The starting design is a 79-residue minibinder that lays two helices against a bacterial nucleotidyltransferase substrate binding protein of the HI0074 family.

Target sequence: MVLQFMKKLDNFTNCLLVLANADFKLAETNDIYRTGIIGQFNLTFELAWKALQEIMKMHSVEGAVTGSPREILQLGYKVGFVNDSEVWLLMLKKRNTSVHIYNEDEVNEMIMLIRDSFIPAFVVLKDTLIKKLDEVESDWM

Starting design: DQDESDAEIVAALVKYIAKRAKKLAALLAELASGKGSEEGAEKLIEKIEEVIEEILELIEMAIDRLERMEARREARARQ

The binder's first helix places Ile9, Leu13 and Tyr16 against a hydrophobic surface that includes the target's Val2, Met6, Leu9, Ile130 and Leu133, while Glu8 and Lys15 form salt bridges with target Lys126 and Asp134. The second helix covers target Leu3 and pairs Arg65 with target Asp10. All structures and effects on binding described here are computed, and none comes from a laboratory measurement. Each variant is made from, and compared with, the best design so far, called the reference.

## Variant 1: A12I

The binder's Ala12 only grazes target Met6. In the presence of A12I, predicted binding appears enhanced. Isoleucine packs against target Met6 and Ile130, probably filling hydrophobic space that a methyl group leaves empty. This variant becomes the reference.

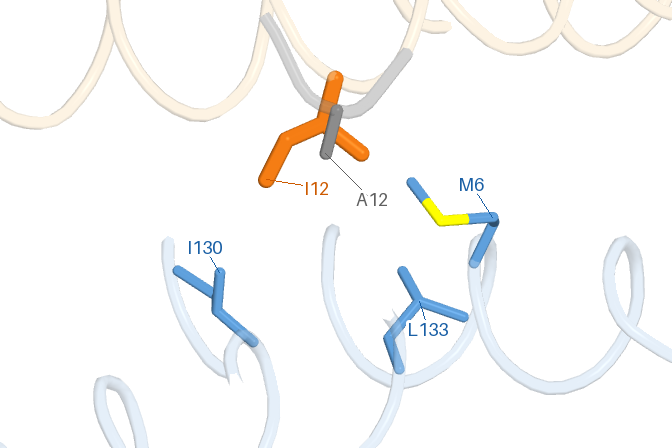
A12I beside target Met6, Ile130 and Leu133, with the old side chain gray, the new one orange and the target's residues blue. These views use one predicted model apiece and draw its polar contacts as dashes; the description keeps to bonds found in a majority of the models.

## Variant 2: R20N

The binder's Arg20 rests on target Trp140. In the R20N variant, modelled recognition of the target is poorer. The shorter asparagine finds no lasting partner and the binder shifts: its Ile12 gains target Leu133 and Asp134, while its Gln2 leaves target Leu17 and Asn21. The lost contacts may outweigh the new ones, and the swap is set aside.

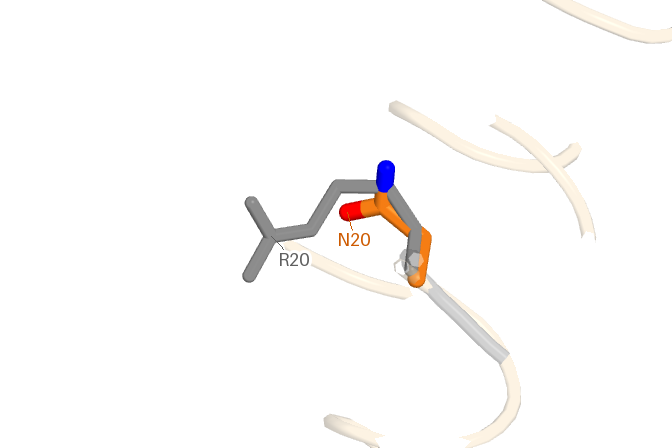
R20N, with the old binder laid onto the new pose and no target residue near enough to draw.

## Variant 3: Q2L/R68G

The binder's Gln2 touches target Leu17 and hydrogen-bonds to Asn21, and its Arg68 hydrogen-bonds to target Asn14. Q2L/R68G is expected to leave the binder holding the target less tightly. The model cannot place this variant reliably. Neither new side chain can hydrogen-bond, and glycine may loosen the helix, but these remain conjectures.

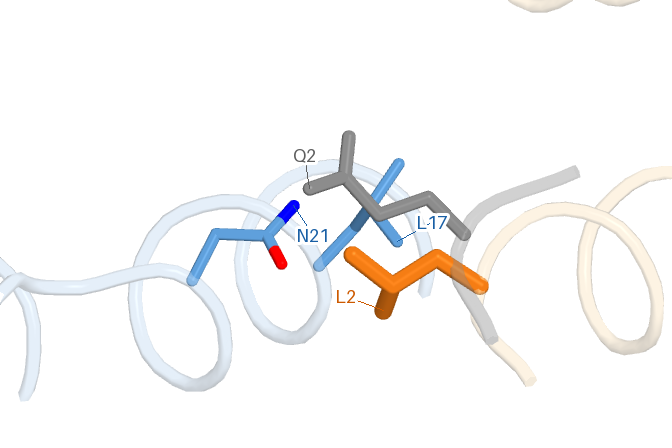
Q2L with target Leu17 and Asn21.

## Variant 4: S5D/R20N

The binder's Ser5 brushes target Leu17 and Lys126, and its Arg20 lies on target Trp140. With S5D/R20N, computed binding appears enhanced. Asp5 forms a salt bridge with target Lys126 and packs on Ile130, although it sits near the like-charged Asp127. The binder again shifts, bringing its Ile12 onto target Leu133 and Asp134. Since R20N alone is unfavorable, the gain likely comes from Asp5 and its charge pairing. Both swaps enter the reference.

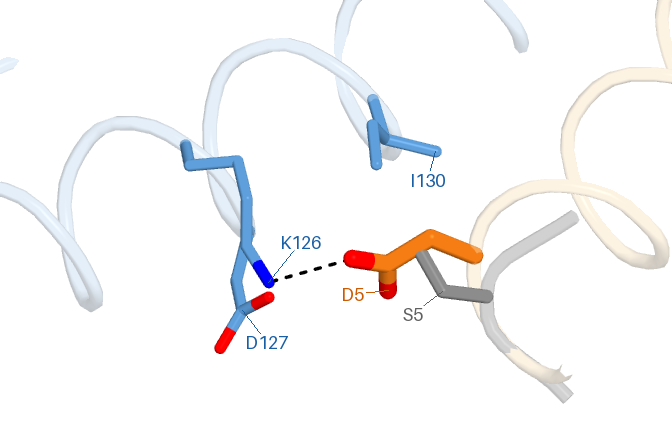
S5D with target Lys126, Asp127 and Ile130, the old binder laid onto the new pose.

## Variant 5: D5Q/K23Y

The binder's Asp5 pairs with target Lys126, and its Lys23 lies against target Met141. In the D5Q/K23Y variant, predicted recognition is much poorer. Gln5 trades the salt bridge for hydrogen bonds to target Lys126 and Asp127, Tyr23 has no stable contact, and the binder's Ile12 loses target Ile130. Neutral hydrogen bonds may be a weak substitute for the charge pair, though either swap could be responsible.

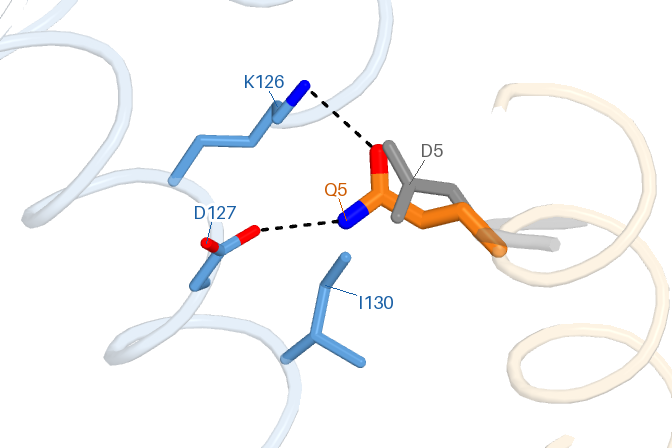
D5Q with target Lys126, Asp127 and Ile130.

## Variant 6: D5E/R68N

In the reference, the binder's Asp5 and Arg68 form salt bridges with target Lys126 and Asp10, respectively. D5E/R68N probably leaves the binder less tightly bound in the model. Glu5 keeps its bridge, but Asn68 makes no lasting contact, and the binder's Ile12 again loses target Ile130. The cost may lie in the missing charge at 68 or the longer acid at 5.

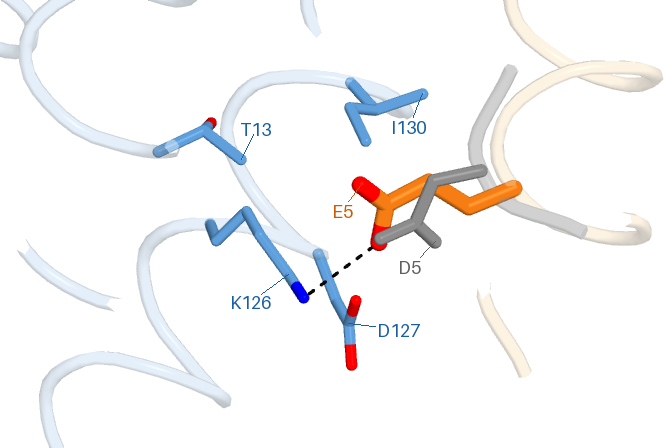
D5E with target Thr13, Lys126, Asp127 and Ile130.

## Variant 7: Q2K/L58F

The binder's Gln2 rests on target Leu17, and its Leu58 on target Val2. In the presence of Q2K/L58F, predicted binding appears greatly diminished. Lys2 hydrogen-bonds to target Asn14 instead, Phe58 stays on Val2, and the binder's Ile12 parts from target Ile130. The bulky ring may disturb how the helices sit, but its effect is not isolated.

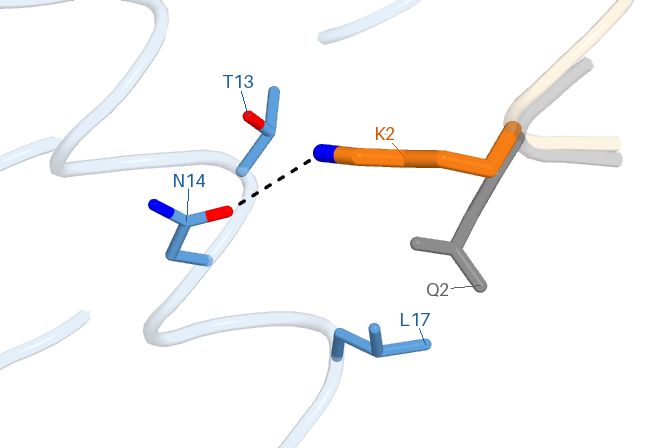
Q2K with target Thr13, Asn14 and Leu17.

## Variant 8: L58F/R68Y

Here the binder's Leu58, on target Val2, changes together with its Arg68, which pairs with target Asp10. In the L58F/R68Y variant, computed recognition is much poorer. Phe58 gains no new partner, and Tyr68 gives up the salt bridge. Two large losses now share Phe58, suggesting that the ring fits badly, although both include a second swap.

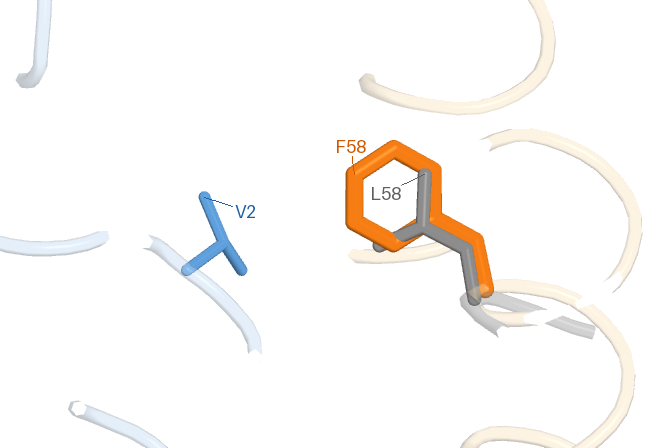
L58F with target Val2.

## Variant 9: K19L/L58V

The binder's Lys19 skims the target's loop at Val136, Ser138 and Trp140, while its Leu58 meets target Val2. K19L/L58V is predicted to leave the binder less tightly attached. Leu19 packs on target Trp140, and Val58 no longer reaches Val2. Leucine cannot hydrogen-bond to the loop through its side chain, and valine favors helices less than leucine does, so either might contribute.

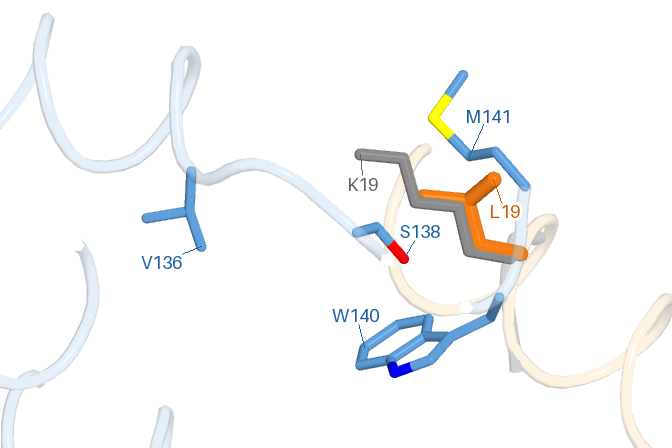
K19L with target Val136, Ser138, Trp140 and Met141.

## Variant 10: K23F/R68Y

The binder's Lys23 touches target Met141, and its Arg68 bridges to target Asp10. With K23F/R68Y, modelled binding appears diminished. Phe23 settles on target Trp140, while Tyr68 again lacks a partner. The aromatic contact may not repay the lost salt bridge, and the reference stands.

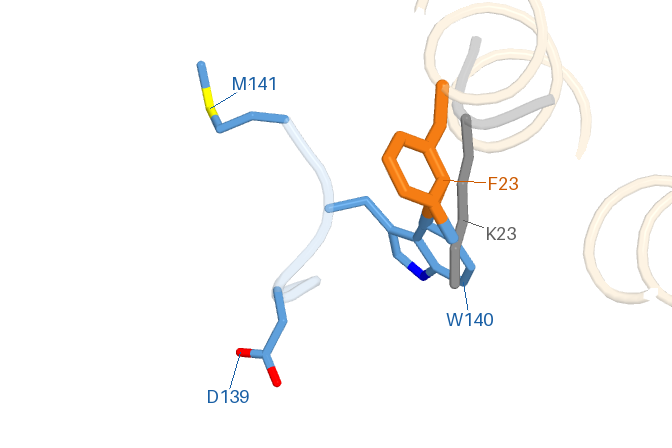
K23F with target Asp139, Trp140 and Met141.

## Variant 11: L13Y/K47P

The binder's Leu13 lightly touches target Val2, and its Lys47 lies on target Met141. In the L13Y/K47P variant, predicted recognition is much poorer, and no dependable binding pose emerges. Proline inside the second helix would interrupt its backbone hydrogen bonds, and tyrosine could crowd the interface.

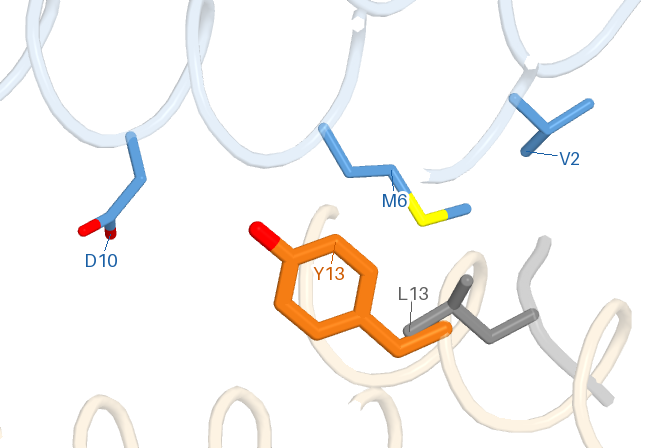
L13Y with target Val2, Met6 and Asp10.

## Variant 12: I9L/L56K

The binder's Ile9 packs against target Met6 and Ile130, whereas its Leu56 has no regular contact with the target. I9L/L56K probably leaves the binder gripping the target more tightly, according to the model. The new leucine keeps both partners and adds the target's own Leu9, while Lys56 makes no lasting contact. Branching farther from the backbone plausibly improves the fit, though an indirect effect of Lys56 cannot be excluded. Both swaps are carried forward.

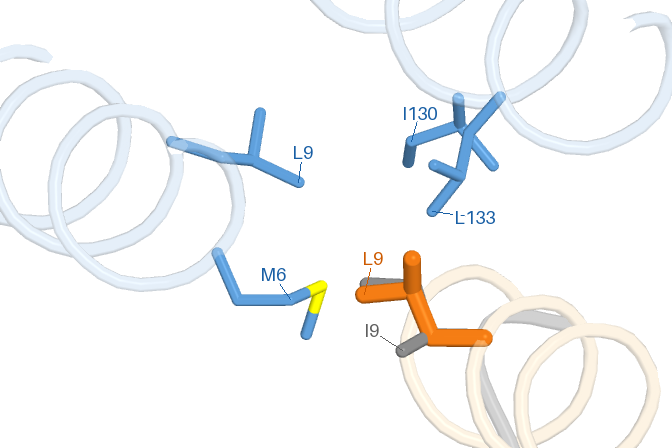
I9L with target Met6, Leu9, Ile130 and Leu133.

## Variant 13: L9I/L13A

The binder's Leu9 contacts target Met6, Leu9 and Ile130, and its Leu13 grazes target Val2 and Met6. In the presence of L9I/L13A, predicted binding appears diminished. Ile9 retains only target Ile130, Ala13 just brushes Met6, and the binder's Tyr16 loses its hold on target Leu133. Looser hydrophobic packing is the likely cause, with the share of each swap unknown.

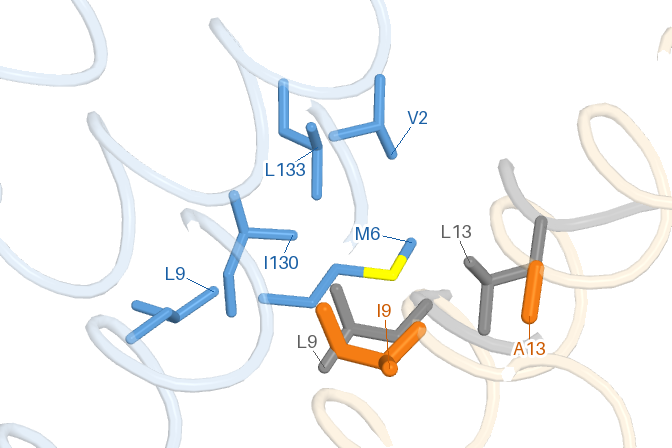
L9I/L13A with target Val2, Met6, Leu9, Ile130 and Leu133.

## Variant 14: I12V

The binder's Ile12 now packs against target Ile130, Leu133 and Asp134. In the I12V variant, computed recognition is poorer. Valine, one carbon smaller, keeps Leu133 and Asp134 but loses Ile130. Together with the alanine comparison, this suggests that the position needs enough length to reach Ile130.

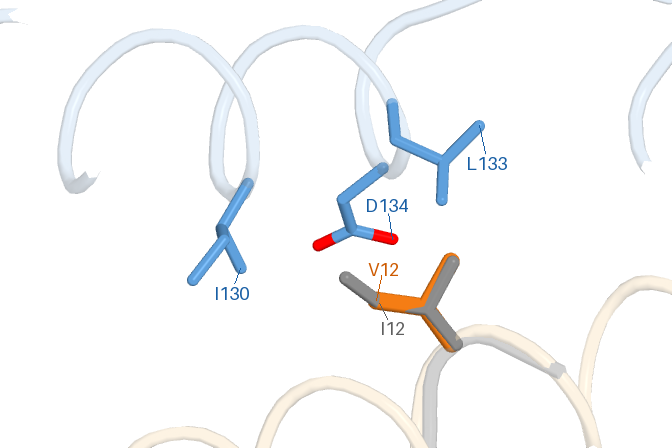
I12V with target Ile130, Leu133 and Asp134.

## Variant 15: L9Y/Y16W

The binder's Leu9 sits among target Met6, Leu9 and Ile130, while its Tyr16 packs on target Val2 and Leu133 and hydrogen-bonds to the Leu133 backbone. L9Y/Y16W is expected to leave the binder far less tightly bound. Its placement is too uncertain to assign contacts, but one or both larger side chains may overfill the interface.

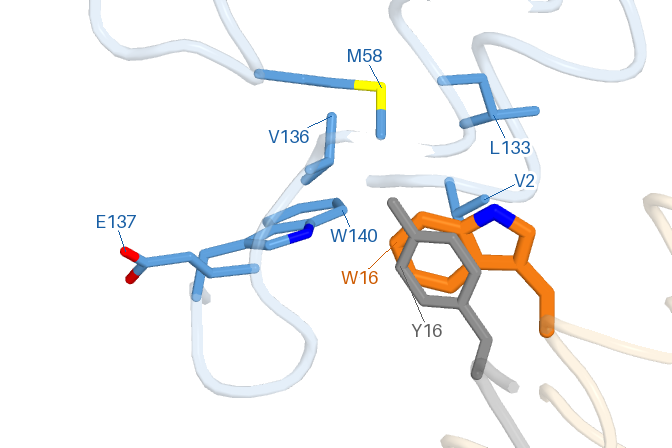
Y16W with target Val2, Met58, Leu133, Val136, Glu137 and Trp140.

## Variant 16: K22W/L58I

The binder's Lys22 has no consistent partner, and its Leu58 touches target Val2. With K22W/L58I, predicted binding appears essentially unaffected. Neither new residue holds a contact, but the binder's Met61 picks up target Val2 and its Leu13 packs on target Met6. These neighbors may compensate, making direct contact from position 58 dispensable. The reference is retained.

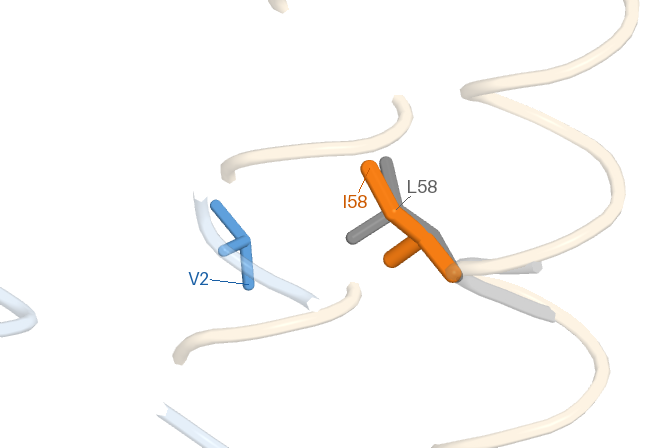
L58I with target Val2.

## Variant 17: E8R/K19R

The binder's Glu8 rests on target Ile130, and its Lys19 on target Trp140. In the E8R/K19R variant, predicted recognition is better. Arg8 stays on Ile130, Arg19 hydrogen-bonds to the backbone of target Val136 and packs on Ser138, and the binder's Lys22 takes up Trp140. Arginine may anchor the loop, and a positive charge at 8 may suit the nearby target Asp127 and Asp134, but the two effects are not separated. Both swaps are kept.

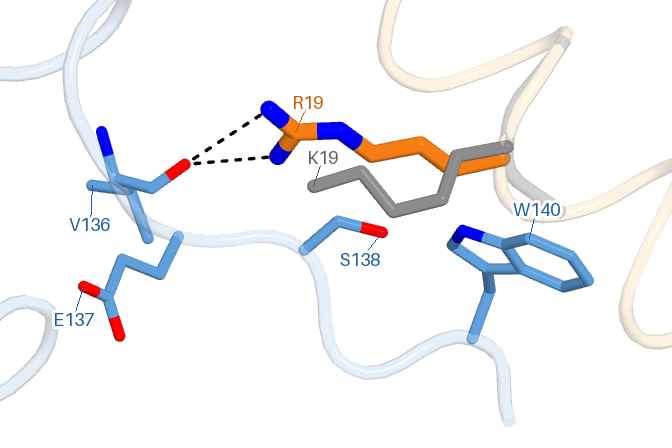
K19R with target Val136, Glu137, Ser138 and Trp140.

## What the predictions favor

The best design overall is variant 17, which carries S5D/E8R/I9L/A12I/K19R/R20N/L56K. It has a confidently modelled interface and is predicted to bind far better than the starting design.

Final design: DQDEDDARLVAILVKYIARNAKKLAALLAELASGKGSEEGAEKLIEKIEEVIEEIKELIEMAIDRLERMEARREARARQ

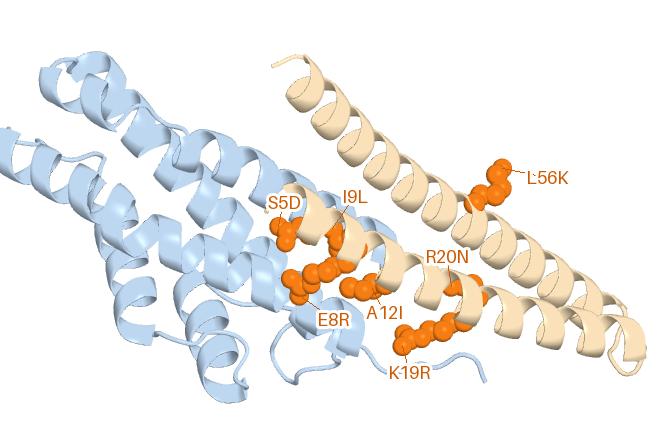
The final complex, with the target pale blue, the binder pale orange and the side chains that differ from the start as orange spheres.

The predictions favor a first helix with closely fitted aliphatic side chains against the target's Met6, Leu9, Ile130 and Leu133. Isoleucine at binder position 12 has the clearest support, accompanied by leucines at 9 and 13 and by Tyr16, which also hydrogen-bonds to the target backbone. Around this core, the favored designs match the target's polar groups: Asp5 faces target Lys126, Lys15 faces target Asp134, Arg65 and Arg68 face target Asp10, and Arg19 reaches the backbone of the target's loop.

The predictions argue against shrinking binder residue 12. More tentatively, because the swaps come in pairs, they also argue against removing the charge at 5 or 68, placing larger aromatic side chains at 9, 13, 16 or 58, and putting proline within a helix.